# What a ParE Toxin Asks of a Nanobody

One glutamate gives this site its character: a negative charge on a helix, surrounded by leucines that would rather be covered than left in water. A good partner has to answer both. The target is the ParE toxin of a parDE toxin-antitoxin system from Verrucomicrobiales, a family of toxins normally held in check by a partner antitoxin.

Target, ParE toxin: MAFEVITHPEVLEELDEAMTYLQGRSLWSAERLLGEYDSHIAKITASPSGYHFVYREYRRINLKRFSYHVIYRVRDTSIYVIALAHDKRHPDYWKHHIQDEEQG

The glutamate is E13. Near it on the toxin lie P9, L12, L15 and D16, and beside them runs a strand, E4 to T7. The binder is a nanobody, numbered straight along the chain as shown rather than by an antibody scheme.

Starting nanobody: QVQLQESGGGLVQPGGSLTLSCAASGYTFSDYIMGWFRQAPGKENEGVAAILVRLGYTTYADSVKGRFTISRDNAKDTVYLRMNSLKPEDTAIYYCASSRWFSLSVSEYKYWGQGTQVTVSS

Predicted structure:
């Protein structure tokens, strides 16, 4: 079964910010981060329930070469990507990404 | 109140080109994802293209990749769908829609325009 990927816009903001920072130091590193992000989305799609819960129905997968992780949840045949978070960021910062949606 | 108004539909021959416009009002345009959807007679509504307005990231349905281009003009609060190499199966009512999620899923789009007809026929 193919899973649909639905991405919170802040994830794309976070990815863009991280890539822009890395471009100032190494174009190769920025391209590697994008590739790792894409690869990890593919891993989630291949095994949506394969990673541990961190808060309610939300799960986490760590990037391999960068100190970032992806927060996501699964609903029906859809994967909702909630955050691309730096590992040192406050563990609860991304919860405002889901606040508006849960109130509706 | 969000309002979306499509324009630019019409009749075109196979292989031709057409550009649709969607004027948006009633919100901060750059905070949203804008999408184009289409519904052919007797078919389900399907996602065609979407754009994250602020950053310009785009996604496309496989059936239109390489032929259609979504773009935006933030100064005019407008998104466009440039359609090249049109085929009879592109015939549909085309809708502009807005969402808070980056997706081609119909169910994620909250605000919808009235639609504009595109007909590809000899």
């Amino acid at each position: 079964m193919a899973f649909e990927v639905i991405t919170h816009p802040e994830v794309l903001e976070e990815l863009d910010e991280a890539m822009t920072y890395l471009q100032g130091r190494s174009l190769w590193s920025a391209e590697r981060l994008l590739g790792e992000y894409d690869s990890h989305i593919a891993k989630i799609t291949a095994s949506p329930s394969g990673y541990h819960f961190v808060y309610r129905e939300y799960r986490r997968i760590n990037l391999k070469r960068f100190s970032y992780h992806v927060i996501y949840r699964v609903r029906d045949t859809s994967i909702y990507v909630i955050a691309l978070a730096h590992d040192k960021r406050h563990p609860d910062y991304w919860k405002h990404h889901i606040q508006d949606e849960e109130q509706g | 109140q969000v309002q979306l108004q499509e324009s630019g539909g019409g009749l075109v021959q196979p292989g031709g080109s057409l550009t649709l416009s969607c004027a948006a009002s009633g919100y901060t345009f750059s905070d949203y994802i804008m999408g184009w959807f289409r519904q052919a007679p007797g078919k389900e509504n399907e996602g065609v293209a979407a754009i994250l307005v602020r950053l310009g990231y785009t996604t496309y349905a496989d059936s239109v990749k390489g032929r259609f281009t979504i773009s935006r003009d933030n100064a005019k609060d407008t998104v466009y769908l440039r359609m090249n190499s049109l085929k009879p199966e592109d015939t549909a009512i085309y809708y502009c829609a807005s969402s808070r999620w980056f997706s081609l899923s119909v169910s994620e789009y909250k605000y919808w325009g009235q639609g504009t007809q595109v007909t590809v026929s000899s």

At the start, the binder's R54, in CDR2, forms a salt bridge with E13, while L52, L55 and Y57 cover the helix. In CDR3, W101 reaches across I6, T7, H8, Y80, I82 and E101, and F102 pairs backbone to backbone with T7. Every structure and every verdict below is computed: a forecast of interface quality, with no experiment behind it.

1. Q: The binder's R100 sits in CDR3 and only grazes the toxin's P9. Is R100→S harmful or helpful to the predicted complex?

A: Helpful, by a plain margin, so S100 is carried forward. The serine grazes P9 just as the arginine did. The contacts don't explain the gain.

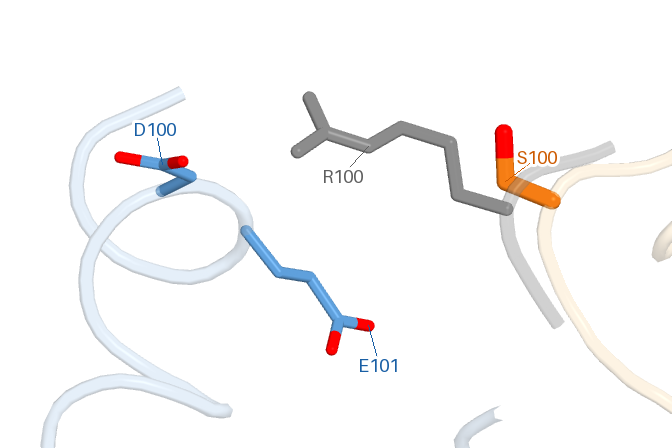
R100→S near the toxin's D100 and E101, with the old side chain in gray, the new one in orange and the toxin's residues in blue. Dashes in these pictures mark polar contacts in a single prediction; the description keeps to bonds found in a majority of the models.

2. Q: This candidate combines R54→L + L55→K + S103→I. In the incumbent, R54 bridges to E13, L55 rests on E13 and D16, and S103 touches I6. Does it retain less predicted affinity than the incumbent?

A: Yes, far less, and the incumbent stays. The model no longer places the three new side chains dependably, so there are no contacts to read. Losing the positive partner of E13 may well hurt, but three replacements arrive together and none can be blamed alone.

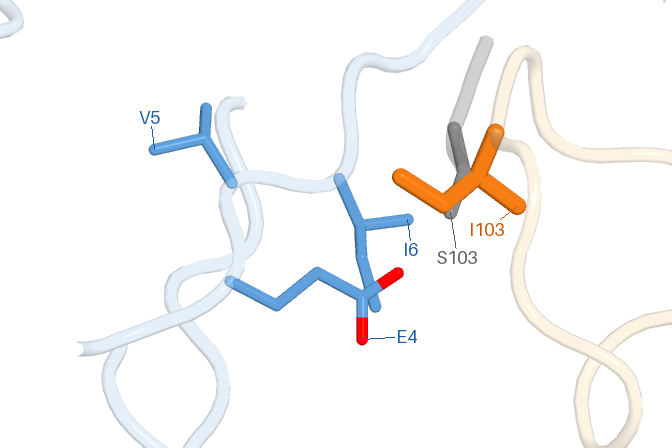
S103→I beside the toxin's E4, V5 and I6.

3. Q: L52, in CDR2, covers the toxin's L12. In which direction does predicted binding move with L52→F?

A: Upward, plainly, and F52 joins the incumbent. The phenylalanine touches P9 and E13 as well as L12, and the neighboring L55 now reaches L12 too. The likely reason is size: a larger, greasy side chain covers more of this helix.

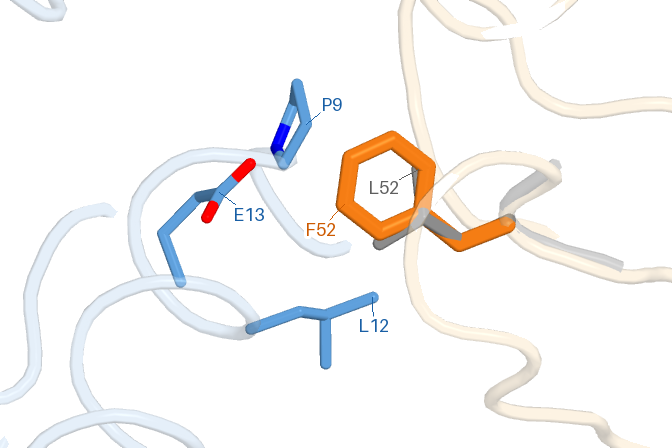
L52→F over the toxin's P9, L12 and E13.

4. Q: S103, in CDR3, lies against I6 on the toxin's strand. Tried by itself, is S103→I harmful or helpful to the predicted complex?

A: Harmful, and heavily so; serine stays. The modelled interface again loses its definition, leaving no trustworthy contacts for the isoleucine. Greasy beside greasy sounds sensible, but a bulky side chain probably has too little room here.

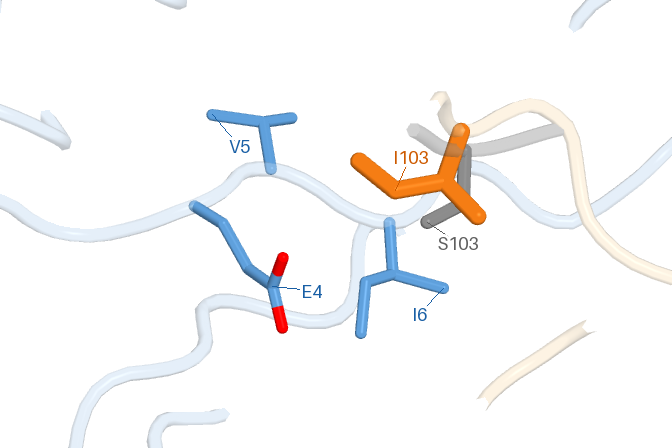
S103→I, tried singly, beside the toxin's E4, V5 and I6.

5. Q: This candidate carries Y57→F + F102→Y + E108→V. Y57 touches L12 and D16 and hydrogen-bonds to D16; F102 pairs with T7 through its backbone and covers T7 and L12; E108 touches I6 and Y80 and hydrogen-bonds to Y80. Does it retain less predicted affinity than the incumbent?

A: No, it is predicted to hold plainly more, and all three replacements are carried forward. F57 gives up the hydrogen bond but adds contact with L15. Y102 keeps every contact F102 had, and V108 keeps only I6. Elsewhere, S103 gains a hydrogen bond to the backbone of V5, while I33 lets go of P9. Fuller greasy cover of the helix may help, though the gain can't be assigned to any one replacement.

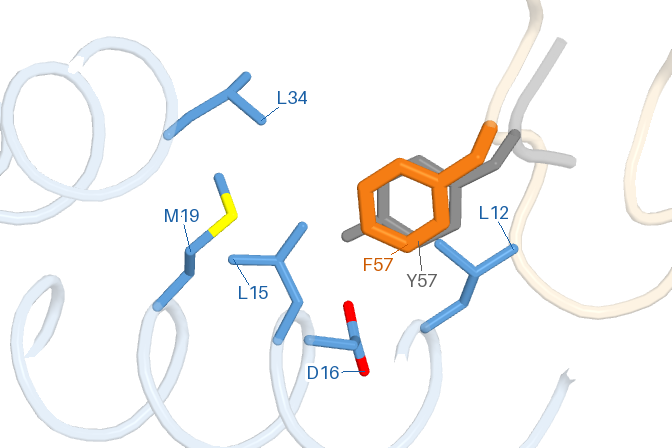
Y57→F among the toxin's L12, L15, D16, M19 and L34.

6. Q: Y102 now pairs with T7 through its backbone and lies on T7 and L12. In which direction does predicted binding move with Y102→D?

A: Sharply downward, so the tyrosine remains. The aspartate is modelled with the same contacts, but L55 loses L12 and S105 loses I6. A small, charged side chain is probably a poor cover for a leucine.

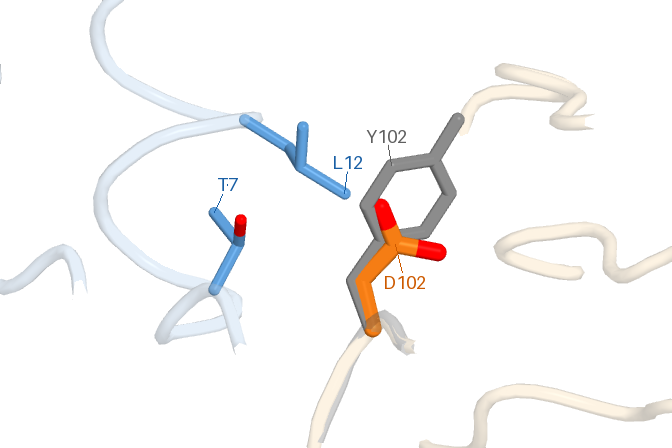
Y102→D beside the toxin's T7 and L12.

7. Q: F57, in CDR2, covers L12, L15 and D16. Is F57→L harmful or helpful to the predicted complex?

A: Harmful, by a large margin; the incumbent keeps F57. Leucine holds on to L12 alone, and S105 lets go of I6. I33 recovers its touch on P9, which evidently doesn't make up the difference. Leucine is greasy too, so the shortfall probably lies in its smaller size and missing aromatic ring.

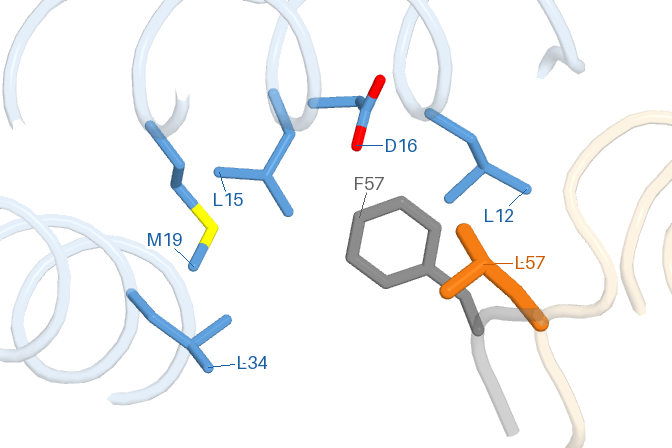
F57→L among the toxin's L12, L15, D16, M19 and L34.

8. Q: S105, in CDR3, hydrogen-bonds to E4 and touches both E4 and I6. Does the S105→A candidate retain less predicted affinity than the incumbent?

A: No, it is expected to retain about the same, and the incumbent stands. Alanine still touches E4 and I6; only the hydrogen bond is gone. That bond therefore seems to add little to the prediction.

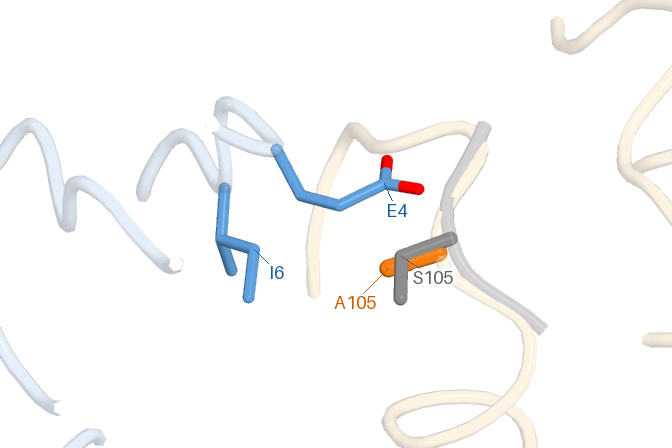
S105→A beside the toxin's E4 and I6.

9. Q: Back to F57 and its cover of L12, L15 and D16. In which direction does predicted binding move with F57→S?

A: Downward, plainly, and F57 stays. The serine merely grazes L12, although I33 again finds P9. A small polar side chain can't cover this greasy patch. Why serine is predicted to fall less far than leucine did, the contacts don't say.

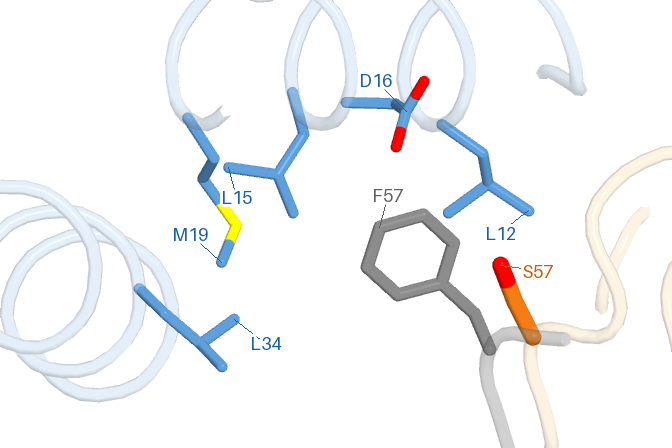
F57→S among the toxin's L12, L15, D16, M19 and L34.

10. Q: This candidate joins R54→K + S103→L + S105→D. R54 bridges to E13, S103 hydrogen-bonds to the backbone of V5 and touches I6, and S105 hydrogen-bonds to E4 while touching E4 and I6. Is the trio harmful or helpful to the predicted complex?

A: Harmful, and severely; nothing is carried forward. None of the three new side chains has a dependable modelled position. An aspartate facing E4 would set negative against negative, a plausible contributor, but the replacements can't be separated here.

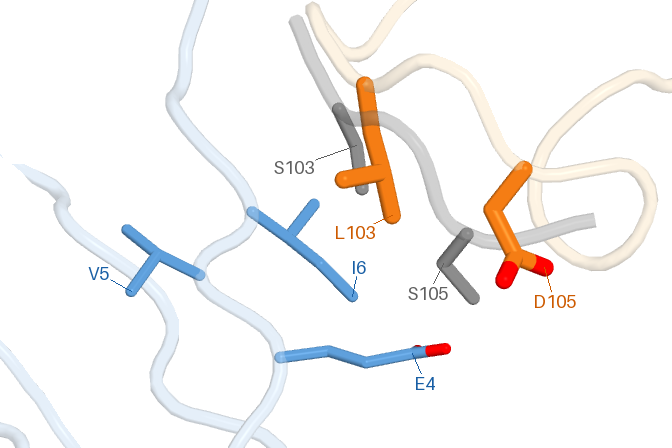
S103→L and S105→D beside the toxin's E4, V5 and I6.

11. Q: S105 still hydrogen-bonds to E4 and touches E4 and I6. Does the S105→M candidate retain less predicted affinity than the incumbent?

A: Yes, plainly less, and serine remains. Methionine touches E4 and I6 without the hydrogen bond, and L55 loses L12. Since alanine also lacked that bond at little predicted cost, the methionine's bulk is the likelier problem.

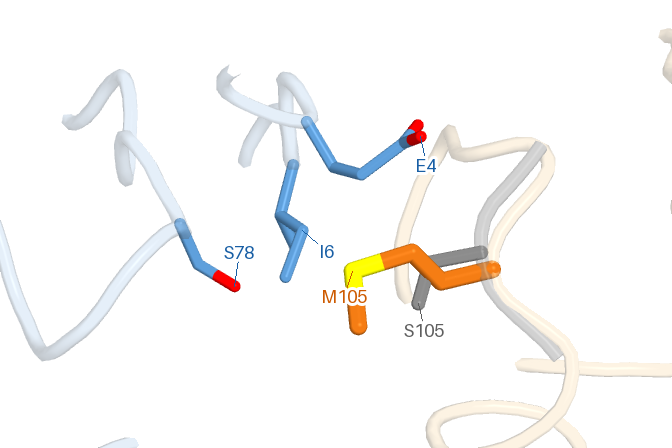
S105→M near the toxin's E4, I6 and S78.

12. Q: This candidate combines W101→L + Y102→G + L104→K. W101 spans I6, T7, H8, Y80, I82 and E101; Y102 pairs with T7 and covers L12; L104 has no steady contact with the toxin. In which direction does predicted binding move?

A: Far downward, and the incumbent is unchanged. The new side chains have no reliable modelled placement. Giving up two large aromatic side chains at once probably strips away much of the greasy cover, though the candidate can't show how much each replacement costs.

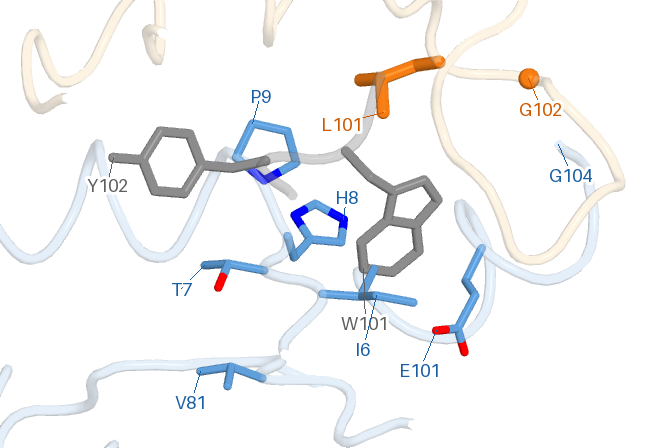
W101→L and Y102→G laid onto the earlier design's pose, near the toxin's I6, T7, H8, P9, V81, E101 and G104.

13. Q: S100, the serine carried forward from the first candidate, just grazes P9. Is S100→D harmful or helpful to the predicted complex?

A: Neither; it comes out roughly neutral, and the incumbent keeps its serine. Aspartate grazes P9 in the same way. With so little contact, there is little for the new charge to change.

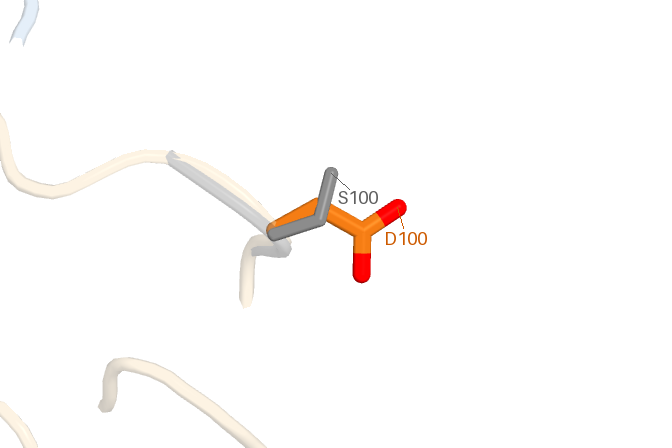
S100→D, with no toxin residue close enough to be drawn.

14. Q: This candidate carries R54→K + L55→S + S105→G. R54 bridges to E13; L55 covers L12, E13 and D16; S105 hydrogen-bonds to E4 and touches E4 and I6. Does it retain less predicted affinity than the incumbent?

A: Yes, far less, so all three are dropped. K54 keeps the salt bridge and also lies against E13. G105 hydrogen-bonds to E4 through its backbone, and S103 gains a bond to E4. S55, however, has no steady contact with the toxin. That lost greasy cover may matter most, but the combination doesn't prove it.

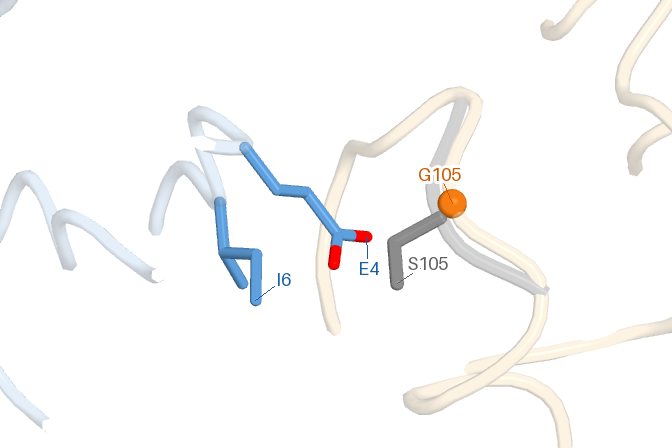
S105→G beside the toxin's E4 and I6.

15. Q: F52 covers P9, L12 and E13. In which direction does predicted binding move with F52→W?

A: Downward, plainly; phenylalanine stays. Tryptophan meets the same three residues, but L55 loses its hold on L12. The larger side chain probably crowds its neighbor.

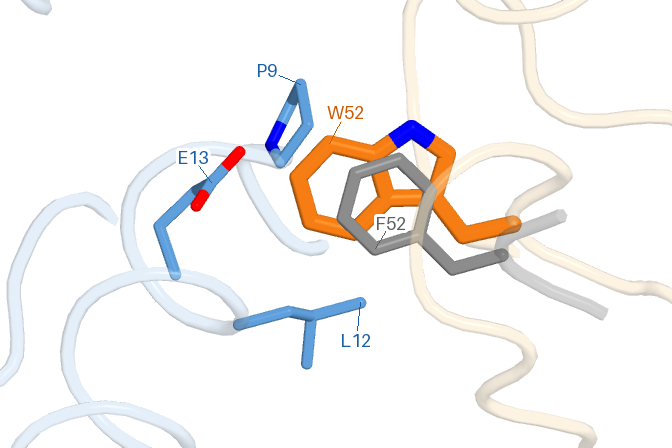
F52→W over the toxin's P9, L12 and E13.

16. Q: The same F52 can also be made smaller. Is F52→V harmful or helpful to the predicted complex?

A: Harmful, by a plain margin, and F52 holds its place. Valine keeps L12 but gives up P9 and E13, most likely because it is too small to reach all three.

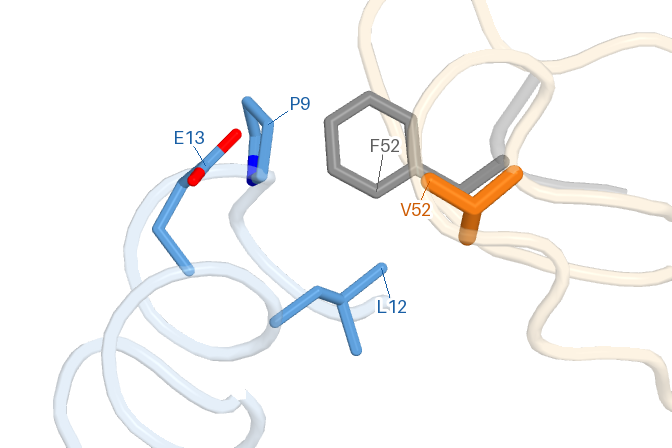
F52→V over the toxin's P9, L12 and E13.

17. Q: F57 covers L12, L15 and D16. Does the F57→R candidate retain less predicted affinity than the incumbent?

A: Yes, plainly less, and F57 remains. Arginine only grazes L12, L15, M19 and L34. Its positive charge is probably a poor match for these greasy neighbors, and no salt bridge to D16 appears.

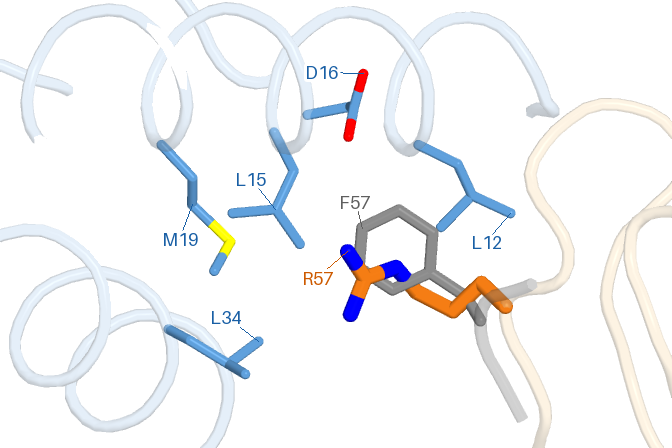
F57→R among the toxin's L12, L15, D16, M19 and L34.

The overall best is the incumbent set by the fifth candidate. It carries R100→S, L52→F, Y57→F, F102→Y and E108→V, and is predicted to bind far better than the start.

Final nanobody: QVQLQESGGGLVQPGGSLTLSCAASGYTFSDYIMGWFRQAPGKENEGVAAIFVRLGFTTYADSVKGRFTISRDNAKDTVYLRMNSLKPEDTAIYYCASSSWYSLSVSVYKYWGQGTQVTVSS

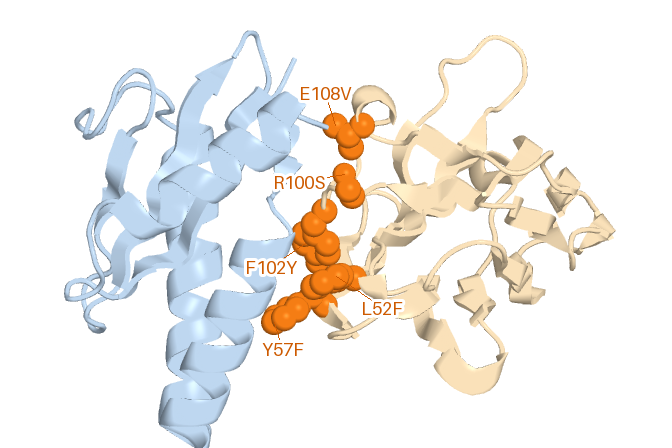
The whole final complex, toxin in pale blue and nanobody in pale orange, with the side chains that differ from the start shown as orange spheres.

## What this toxin wants from a binder

The predictions favor greasy, aromatic cover over the helix around L12. At binder position 52, phenylalanine is preferred to leucine, valine and tryptophan, so size matters in both directions. At 57, phenylalanine is preferred to leucine, serine and arginine; its advantage over tyrosine was seen only alongside other replacements.

Position 102 favors an aromatic side chain over aspartate, while tyrosine and phenylalanine were never compared alone. W101 has the widest reach of any binder residue, and L55 covers L12, E13 and D16. Keeping both is prudent, though each was replaced only in company.

E13 calls for a positive partner. R54 supplies it, and lysine can form the same bridge in the model, but no candidate tests position 54 by itself.

Along the strand, the predictions favor small side chains. At 103, serine is strongly preferred to isoleucine. At 105, serine and alanine come out about even, methionine is worse, and an acid facing E4 looks unwise, if unproven. Valine at 108 came in with a successful group, so its own share is unknown. Position 100 favors serine over arginine and tolerates aspartate, for reasons the contacts leave open.